Nanobody against a bacterial AraC-type domain: design review

The target is an AraC-type arabinose-binding/dimerisation domain-containing protein from Bacteria, and the binder is a single-domain antibody (VHH).

Target sequence: MIKVTHLKPEFKDVRGAITRILNEPKIKINAILRITQKPGTIRGNHYHKKDYHWVYCESGKFRYFEKSMKVKSGRVTSVILKPGDLVLSHPHIAHAMEAITDTVFWAITTEKRQQASYEADTVKLDIVGKK

Starting nanobody: QVQLVESGGGLVQAGGSLRLSCAASGFTFSEAYGWWYRQAPGKEREWVAAINPVGDRTWYADSVKGRFTISRDNAKNTVYLQMNSLKPEDTAVYYCNVLRVKSDWGGNEYWGQGTQVTVSA

Co-folded model of the target and the binder:
Amino acid sequence: MIKVTHLKPEFKDVRGAITRILNEPKIKINAILRITQKPGTIRGNHYHKKDYHWVYCESGKFRYFEKSMKVKSGRVTSVILKPGDLVLSHPHIAHAMEAITDTVFWAITTEKRQQASYEADTVKLDIVGKK
Amino acid sequence: QVQLVESGGGLVQAGGSLRLSCAASGFTFSEAYGWWYRQAPGKEREWVAAINPVGDRTWYADSVKGRFTISRDNAKNTVYLQMNSLKPEDTAVYYCNVLRVKSDWGGNEYWGQGTQVTVSA
Repeated sequence: MIKVTHLKPEFKDVRGAITRILNEPKIKINAILRITQKPGTIRGNHYHKKDYHWVYCESGKFRYFEKSMKVKSGRVTSVILKPGDLVLSHPHIAHAMEAITDTVFWAITTEKRQQASYEADTVKLDIVGKK
Repeated sequence: QVQLVESGGGLVQAGGSLRLSCAASGFTFSEAYGWWYRQAPGKEREWVAAINPVGDRTWYADSVKGRFTISRDNAKNTVYLQMNSLKPEDTAVYYCNVLRVKSDWGGNEYWGQGTQVTVSA
């Protein structure tokens, strides 16, 4: 089952609020990507060998899919992510994102996002319909 | 080169209907997603409806669900928007938008010039 963290505003006063999105003091973050996605389109359909990444929904909503490659009969599961929702995508867990509306989300990653190293760390695998 | 031409806009009374068309030329439309967007004066452009390349899945903005229907005819390279139960707040320039995905990192995106829809009270 996909574990969704529902982030809420904290530390409120008359100026507004602060929301802690990621607080992992012992994990080195090497890249942050802001991704836009138009309704109906699919991104992902792959797994990573080494990369951990958090997926944070900034605006809109999308369906996030997972399938474990660590077990032979892994099922595809999914959740809808809405603004403030955060999930962690583990190595060897295939994932895909289908936008339901115009959507903005972030990928906060432990591996660098350089083309050659990204391709070496990424294995394509369709777990969701046609792209 | 590639062109998208919208048609079917006009003036209609509230409660009426219009059917918009977006005809594509210069590429294979059946491999592209289709969208309708609209922009009212002084407002940001907003998404209205989407359809996948095959045409068997559709998505709608909450403001138009149940009133608008997106469809496509791939033999004619055309995307449609049937607009029923029109309201004055539907008044806008309606834009056709298509995307042919080339890779995970990019694709070809095209926009039409727009067609005016005006809904009188």

Structures and outcomes here are all computed from modelled interfaces; none has been measured at the bench. Residues are numbered sequentially along each chain, not by an antibody scheme.

The starting design is the first baseline. Its modelled interface centers on the target loop and strand from Lys38 to Thr41. Binder Trp35 packs there on Lys38, Pro39 and Thr41, and Tyr33 and Trp59 lie against Gly40. Two binder CDR3 residues also reach target Lys38: Asn97 by a hydrogen bond and Glu109 by a salt bridge. Further out, binder Arg57 pairs with target Glu98, framework Trp47 packs on Pro39 and Thr101, and Trp105 covers Tyr118.

1. This candidate carries R57H in CDR2 and N97Y in CDR3. It is strongly disfavored by the calculation, and the baseline stays. In the baseline, binder Arg57 forms a salt bridge with target Glu98 and Asn97 hydrogen-bonds to target Lys38. The model finds no reliable placement for the variant, so its new contacts cannot be read. A likely factor is histidine's weaker positive charge opposite Glu98, though the two swaps are not separated.

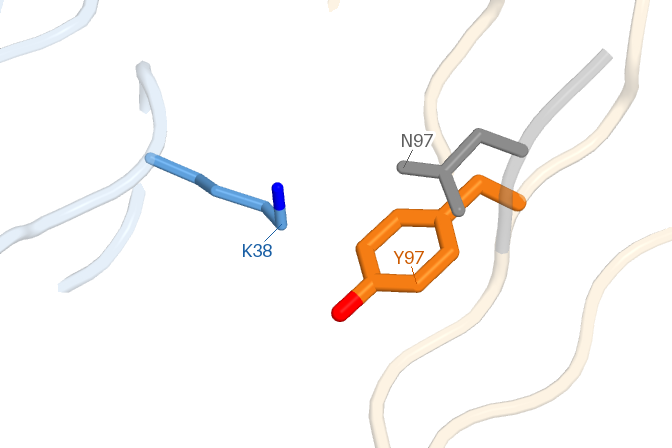
N97Y in binder CDR3 beside target Lys38, with the old side chain in gray, the new one in orange and the target residue in blue. Only one of the repeated predictions is pictured each time, with dashes for its possible hydrogen bonds; the text counts only contacts that most of the models share.

2. Two CDR3 swaps come next, N97Y and W105I. Predicted binding is greatly reduced, and the baseline is kept. Binder Asn97 again starts with its hydrogen bond to target Lys38, while Trp105 packs on target Tyr118. Isoleucine is smaller and not aromatic, which probably makes it a poorer cover for Tyr118. The variant's own position is too uncertain to show which contact fails.

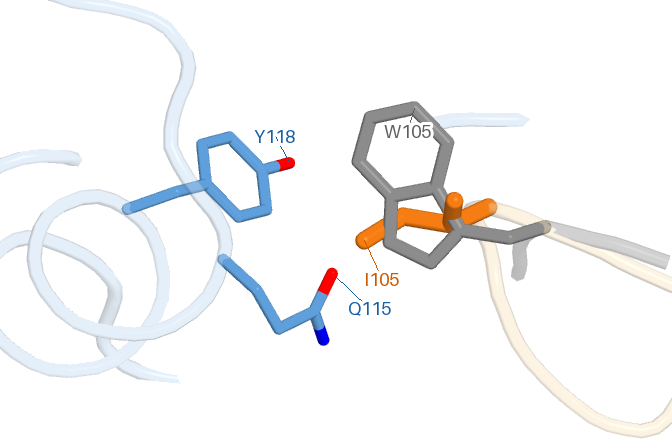
W105I in binder CDR3, shown with target Gln115 and Tyr118.

3. The swaps here are A50I in CDR2 with D104L and E109G in CDR3. The set is predicted to be strongly deleterious and is not carried forward. Binder Ala50 packs on target Pro39, the backbone of Asp104 hydrogen-bonds to target Arg43, and Glu109 holds target Lys38 by charge. Glycine has no side chain to continue that salt bridge, a plausible part of the loss. No trustworthy pose emerges, so the shares of the other two swaps stay open.

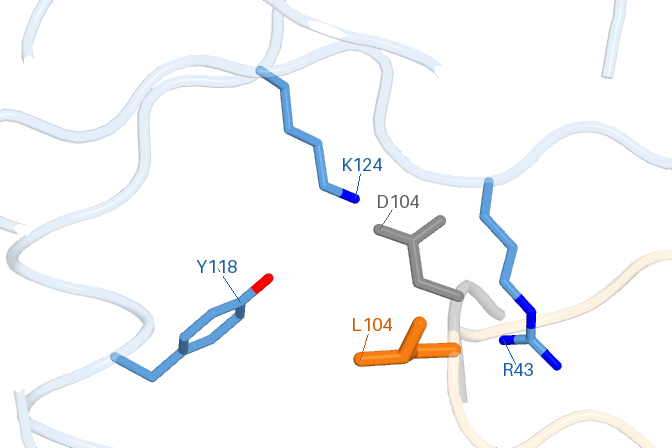
D104L laid onto the earlier design's pose, near target Arg43, Tyr118 and Lys124.

4. This candidate combines A50S and R57K in CDR2 with E109Q in CDR3. The calculation disfavors it by a wide margin, and the baseline is unchanged. Lysine keeps the positive charge that Arg57 presents to target Glu98, and serine is still small beside target Pro39. Glutamine, however, is neutral where Glu109 pairs with target Lys38, so the lost charge may matter most. That remains an inference, since the modelled complex is unsettled and the swaps arrive together.

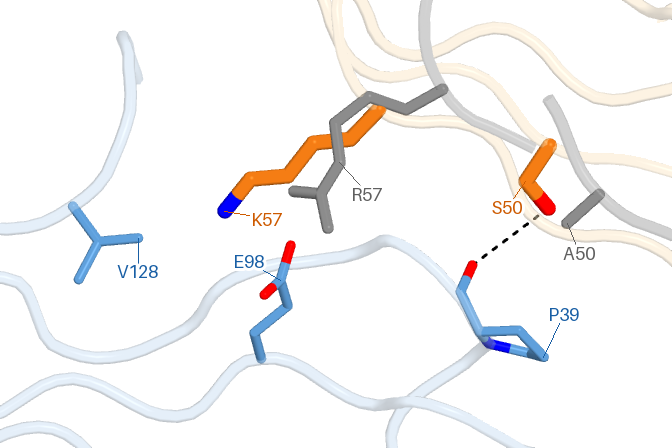
A50S and R57K in binder CDR2, with target Pro39, Glu98 and Val128.

5. Two CDR3 swaps are made, D104E and N108T. Predicted binding is improved, and both become part of the new baseline. The backbone hydrogen bond from binder residue 104 to target Arg43 disappears, and Glu104 gains no lasting contact in its place. Residue 108 has none before or after. Elsewhere, binder Tyr37 exchanges packing on target Lys38 for a hydrogen bond to it. These contacts do not clearly explain the gain, and neither swap can claim it alone.

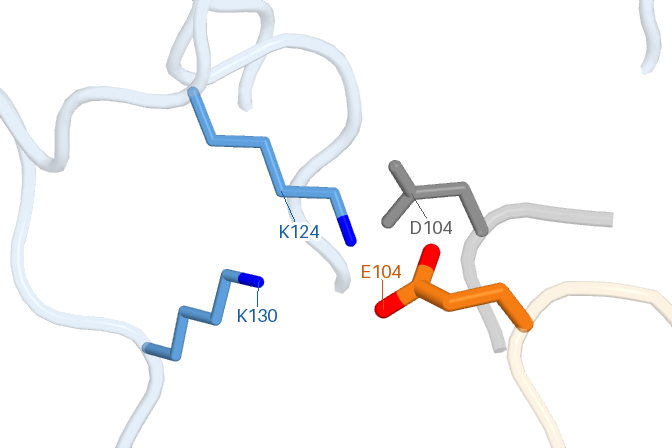
D104E in binder CDR3, with target Lys124 and Lys130.

6. The swaps are G34L in CDR1, R57Y in CDR2 and G106S in CDR3. The trio is favored by the calculation and joins the baseline. Binder Arg57 gives up its salt bridge with target Glu98, and Tyr57 packs on target Lys131 instead. Binder Asn52 and Trp59 now pack on Lys131 too, and the Tyr33 side chain hydrogen-bonds to the backbone of Lys131 rather than of Gly40. Tyrosine's ring can lie against the long carbon chain of a lysine, which may help build this cluster. Leu34 and Ser106 make no steady target contact, but their share is not isolated.

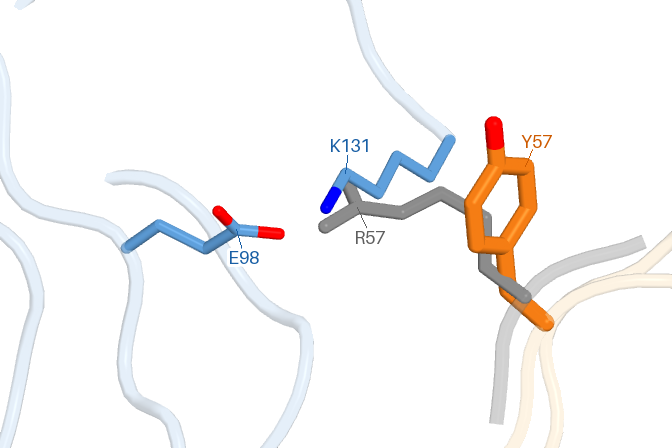
R57Y in binder CDR2, with target Glu98 and Lys131.

7. Here Y57R and E104D restore the starting residues at two positions while the other carried swaps remain. The pair is predicted to be deleterious, and the baseline holds. Binder Arg57 regains its salt bridge with target Glu98, and Tyr33 returns to the backbone of Gly40. In exchange, the packing of binder Tyr57, Asn52 and Trp59 on target Lys131 is lost. Residue 104 makes only glancing contact either way. The Lys131 cluster seems worth more than the single charge pair, though E104D may also contribute.

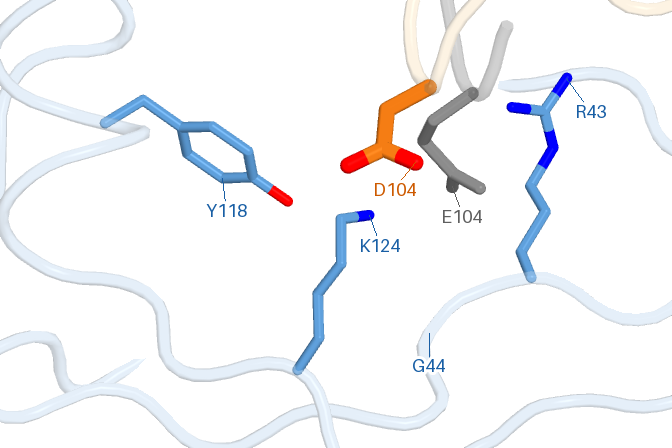
E104D in binder CDR3, with target Arg43, Gly44, Tyr118 and Lys124.

8. A50H in CDR2 is paired with E109L in CDR3. Predicted binding falls sharply, so neither swap is kept. Binder Ala50 now only grazes target Pro39, whereas Glu109 still forms its salt bridge with target Lys38. Leucine cannot carry the charge for that bridge, which is a reasonable suspect. Histidine is also much bulkier than alanine, and with no dependable pose the two effects cannot be divided.

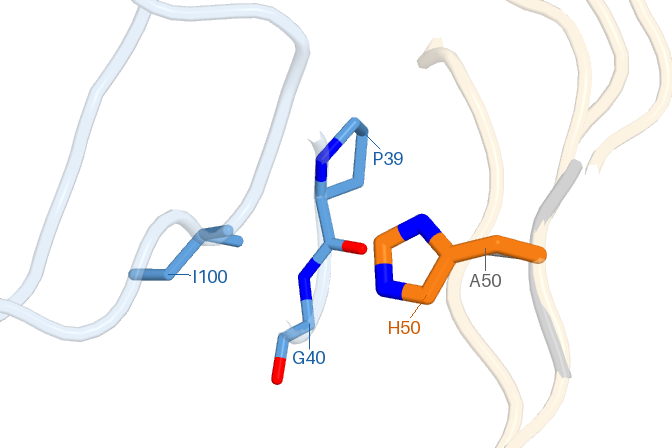
A50H laid onto the earlier design's pose, near target Pro39, Gly40 and Ile100.

9. Two CDR2 swaps are tried, Y57D and W59M. They are disfavored by the calculation, and the baseline remains. Asp57 still packs on target Lys131 and adds a salt bridge to it. Met59 keeps Gly40 but trades Lys131 for Ile100. Binder Trp105 gains packing on target Arg113, while Trp47 loses Asp102. An added charge pair evidently does not rescue the combination; the loss of two aromatic rings near Lys131 may be the cost.

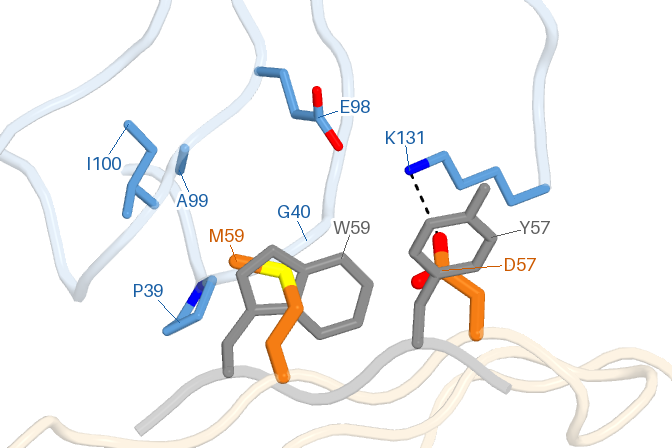
Y57D and W59M in binder CDR2, with target Pro39, Gly40, Glu98, Ala99, Ile100 and Lys131.

10. This candidate has Y33G in CDR1 and E109R in CDR3. It is predicted to be highly deleterious and is set aside. Glycine removes the side chain that hydrogen-bonds to the backbone of target Lys131. Arginine places a positive charge where Glu109 pairs with target Lys38, so repulsion is a likely contributor. The variant complex is not modelled firmly enough to apportion the damage.

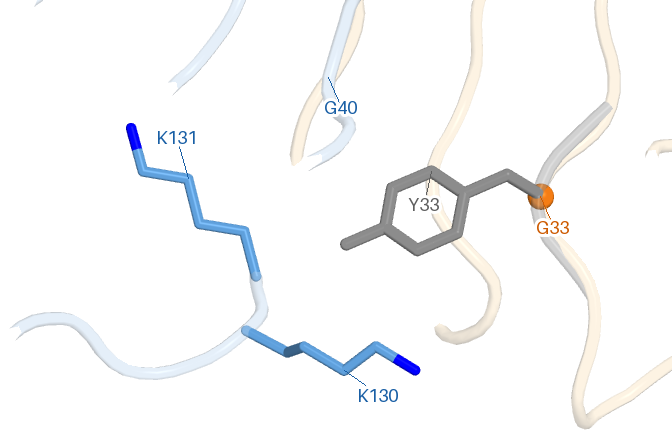
Y33G laid onto the earlier design's pose, near target Gly40, Lys130 and Lys131.

11. The three swaps are Y33W in CDR1 with N97S and W105R in CDR3. Predicted binding is far weaker, and the baseline does not move. At stake are the Tyr33 bond to the backbone of target Lys131, the Asn97 bond to target Lys38 and the packing of Trp105 on target Tyr118. Arginine replaces a broad aromatic surface with a charged chain, which may weaken that last contact. The model leaves the binder's placement in doubt, and no swap stands alone.

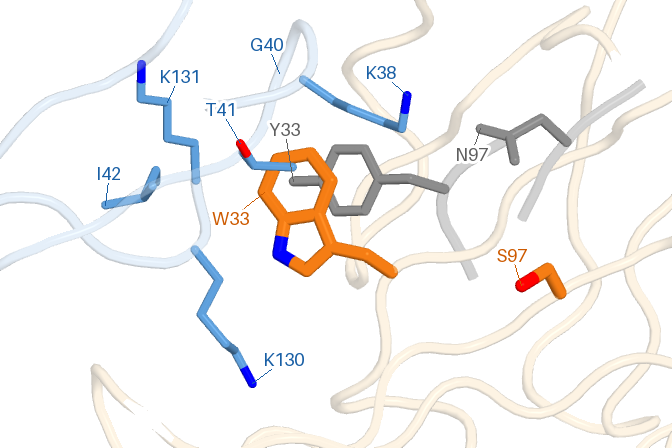
Y33W and N97S, with target Lys38, Gly40, Thr41, Ile42, Lys130 and Lys131.

12. Y33D, Y57L and N97R change one residue in each CDR. The calculation heavily disfavors the set, which is dropped. Binder Tyr33 and Tyr57 both meet target Lys131 in the baseline, and Asn97 bonds to target Lys38. Arginine at 97 brings positive charge towards Lys38, a probable source of repulsion. Leucine also removes the ring at 57, but the lack of a credible pose prevents a finer reading.

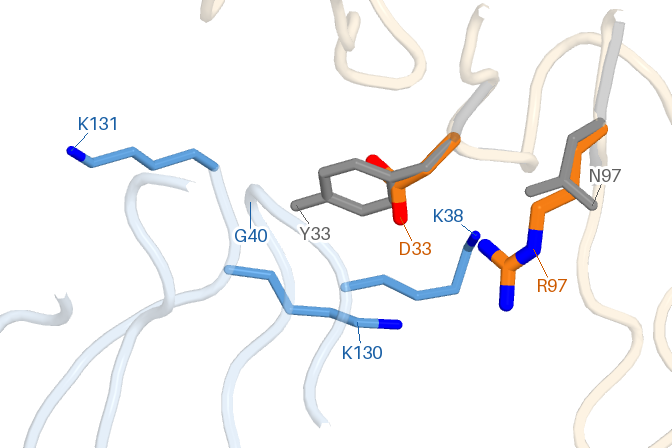
Y33D and N97R laid onto the earlier design's pose, near target Lys38, Gly40, Lys130 and Lys131.

13. N52H in CDR2 is joined by L99Y in CDR3. The pair is predicted to be severely deleterious, and the baseline is retained. Binder Asn52 packs on target Lys131, and Leu99 packs on target Lys38. Both replacements are larger, so crowding is possible, but the model gives no secure position in which to confirm it.

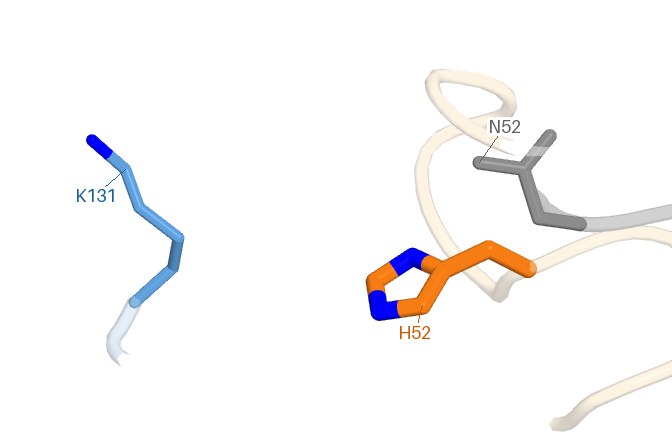
N52H in binder CDR2, beside target Lys131.

14. The swaps are Y33W in CDR1 and N52G in CDR2. Predicted binding is greatly diminished, and neither is adopted. Both baseline residues touch target Lys131: Tyr33 by a hydrogen bond to its backbone, Asn52 by packing. Glycine offers no side chain for that packing, and tryptophan lacks tyrosine's hydroxyl. Either change could hurt, but the interface is too poorly resolved to choose between them.

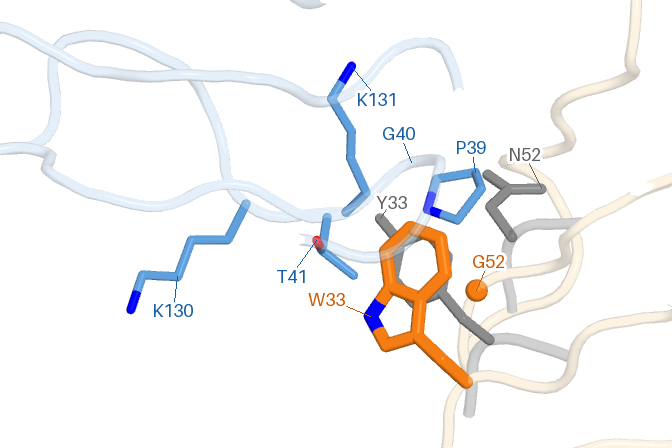
Y33W and N52G, with target Pro39, Gly40, Thr41, Lys130 and Lys131.

15. Y57F in CDR2 is combined with E104Y in CDR3. The candidate is disfavored by the calculation, so the baseline stands. Phe57 still packs on target Lys131, and Tyr104 picks up packing on target His46 and Tyr118 where Glu104 has only slight contact with Arg43 and Gly44. The listed contacts therefore do not explain the decline. Losing the acid at 104 near a positively charged arginine is one possible cause.

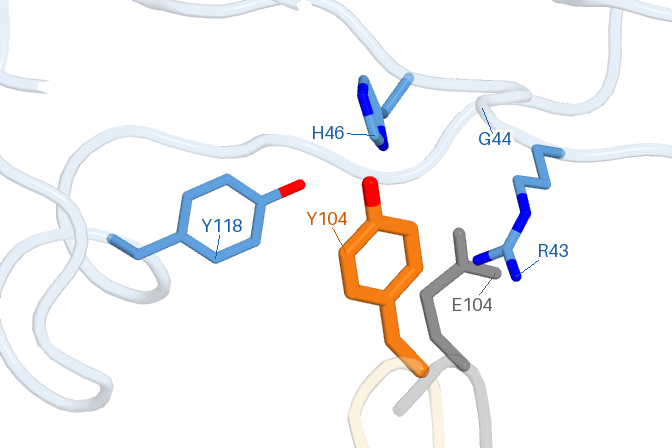
E104Y in binder CDR3, with target Arg43, Gly44, His46 and Tyr118.

The best design overall is the baseline from candidate 6, carrying G34L, R57Y, D104E, G106S and N108T. It is strongly favored over the start by the calculation, although its modelled interface earns only moderate confidence.

Final nanobody: QVQLVESGGGLVQAGGSLRLSCAASGFTFSEAYLWWYRQAPGKEREWVAAINPVGDYTWYADSVKGRFTISRDNAKNTVYLQMNSLKPEDTAVYYCNVLRVKSEWSGTEYWGQGTQVTVSA

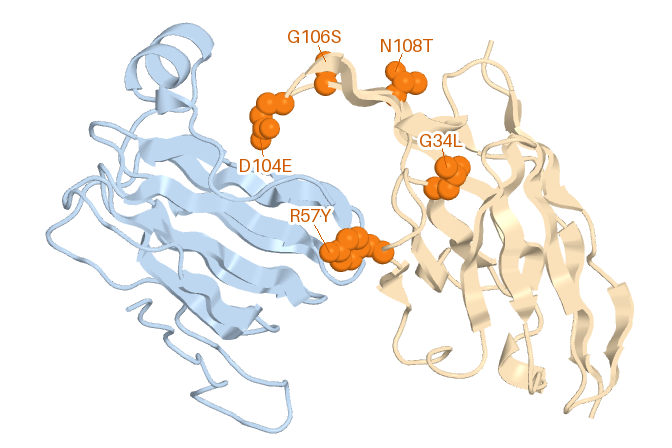
The whole final complex, with the target in pale blue, the binder in pale orange and the side chains that differ from the start as orange spheres.

What this target appears to want is a binder that grips two lysines and covers the surface between them. At target Lys38, the predictions favor an acid at binder position 109: glycine, glutamine, leucine and arginine all accompany large losses, though never as lone swaps. They also favor keeping Asn97 and Leu99 there. At target Lys131, they favor tyrosine at 57, supported by Tyr33, Asn52 and Trp59. Phenylalanine at 57 keeps the packing, but its test is clouded by E104Y, so the value of the hydroxyl is unsettled.

Around these anchors, the predictions favor aromatic Trp105 over target Tyr118, and alanine at 50 beside Pro39. Even serine at 50 appears only in a failing set, so small size alone is not shown to be enough. Glutamate is the favored residue at 104, although its benefit is never isolated and its contacts are slight. Leu34, Ser106 and Thr108 belong to improved sets without demonstrated roles of their own. Trp35, Trp47 and Tyr37 make broad contacts but are never varied, so keeping them is a cautious choice rather than a tested one.

The patterns to avoid are neutral or positive side chains at 109, loss of the aromatic ring at 105, and trading the Lys131 cluster for a lone salt bridge to Glu98. Nor should added contacts be taken as improvement by themselves: candidates 9 and 15 both gain some and are still predicted to bind less well.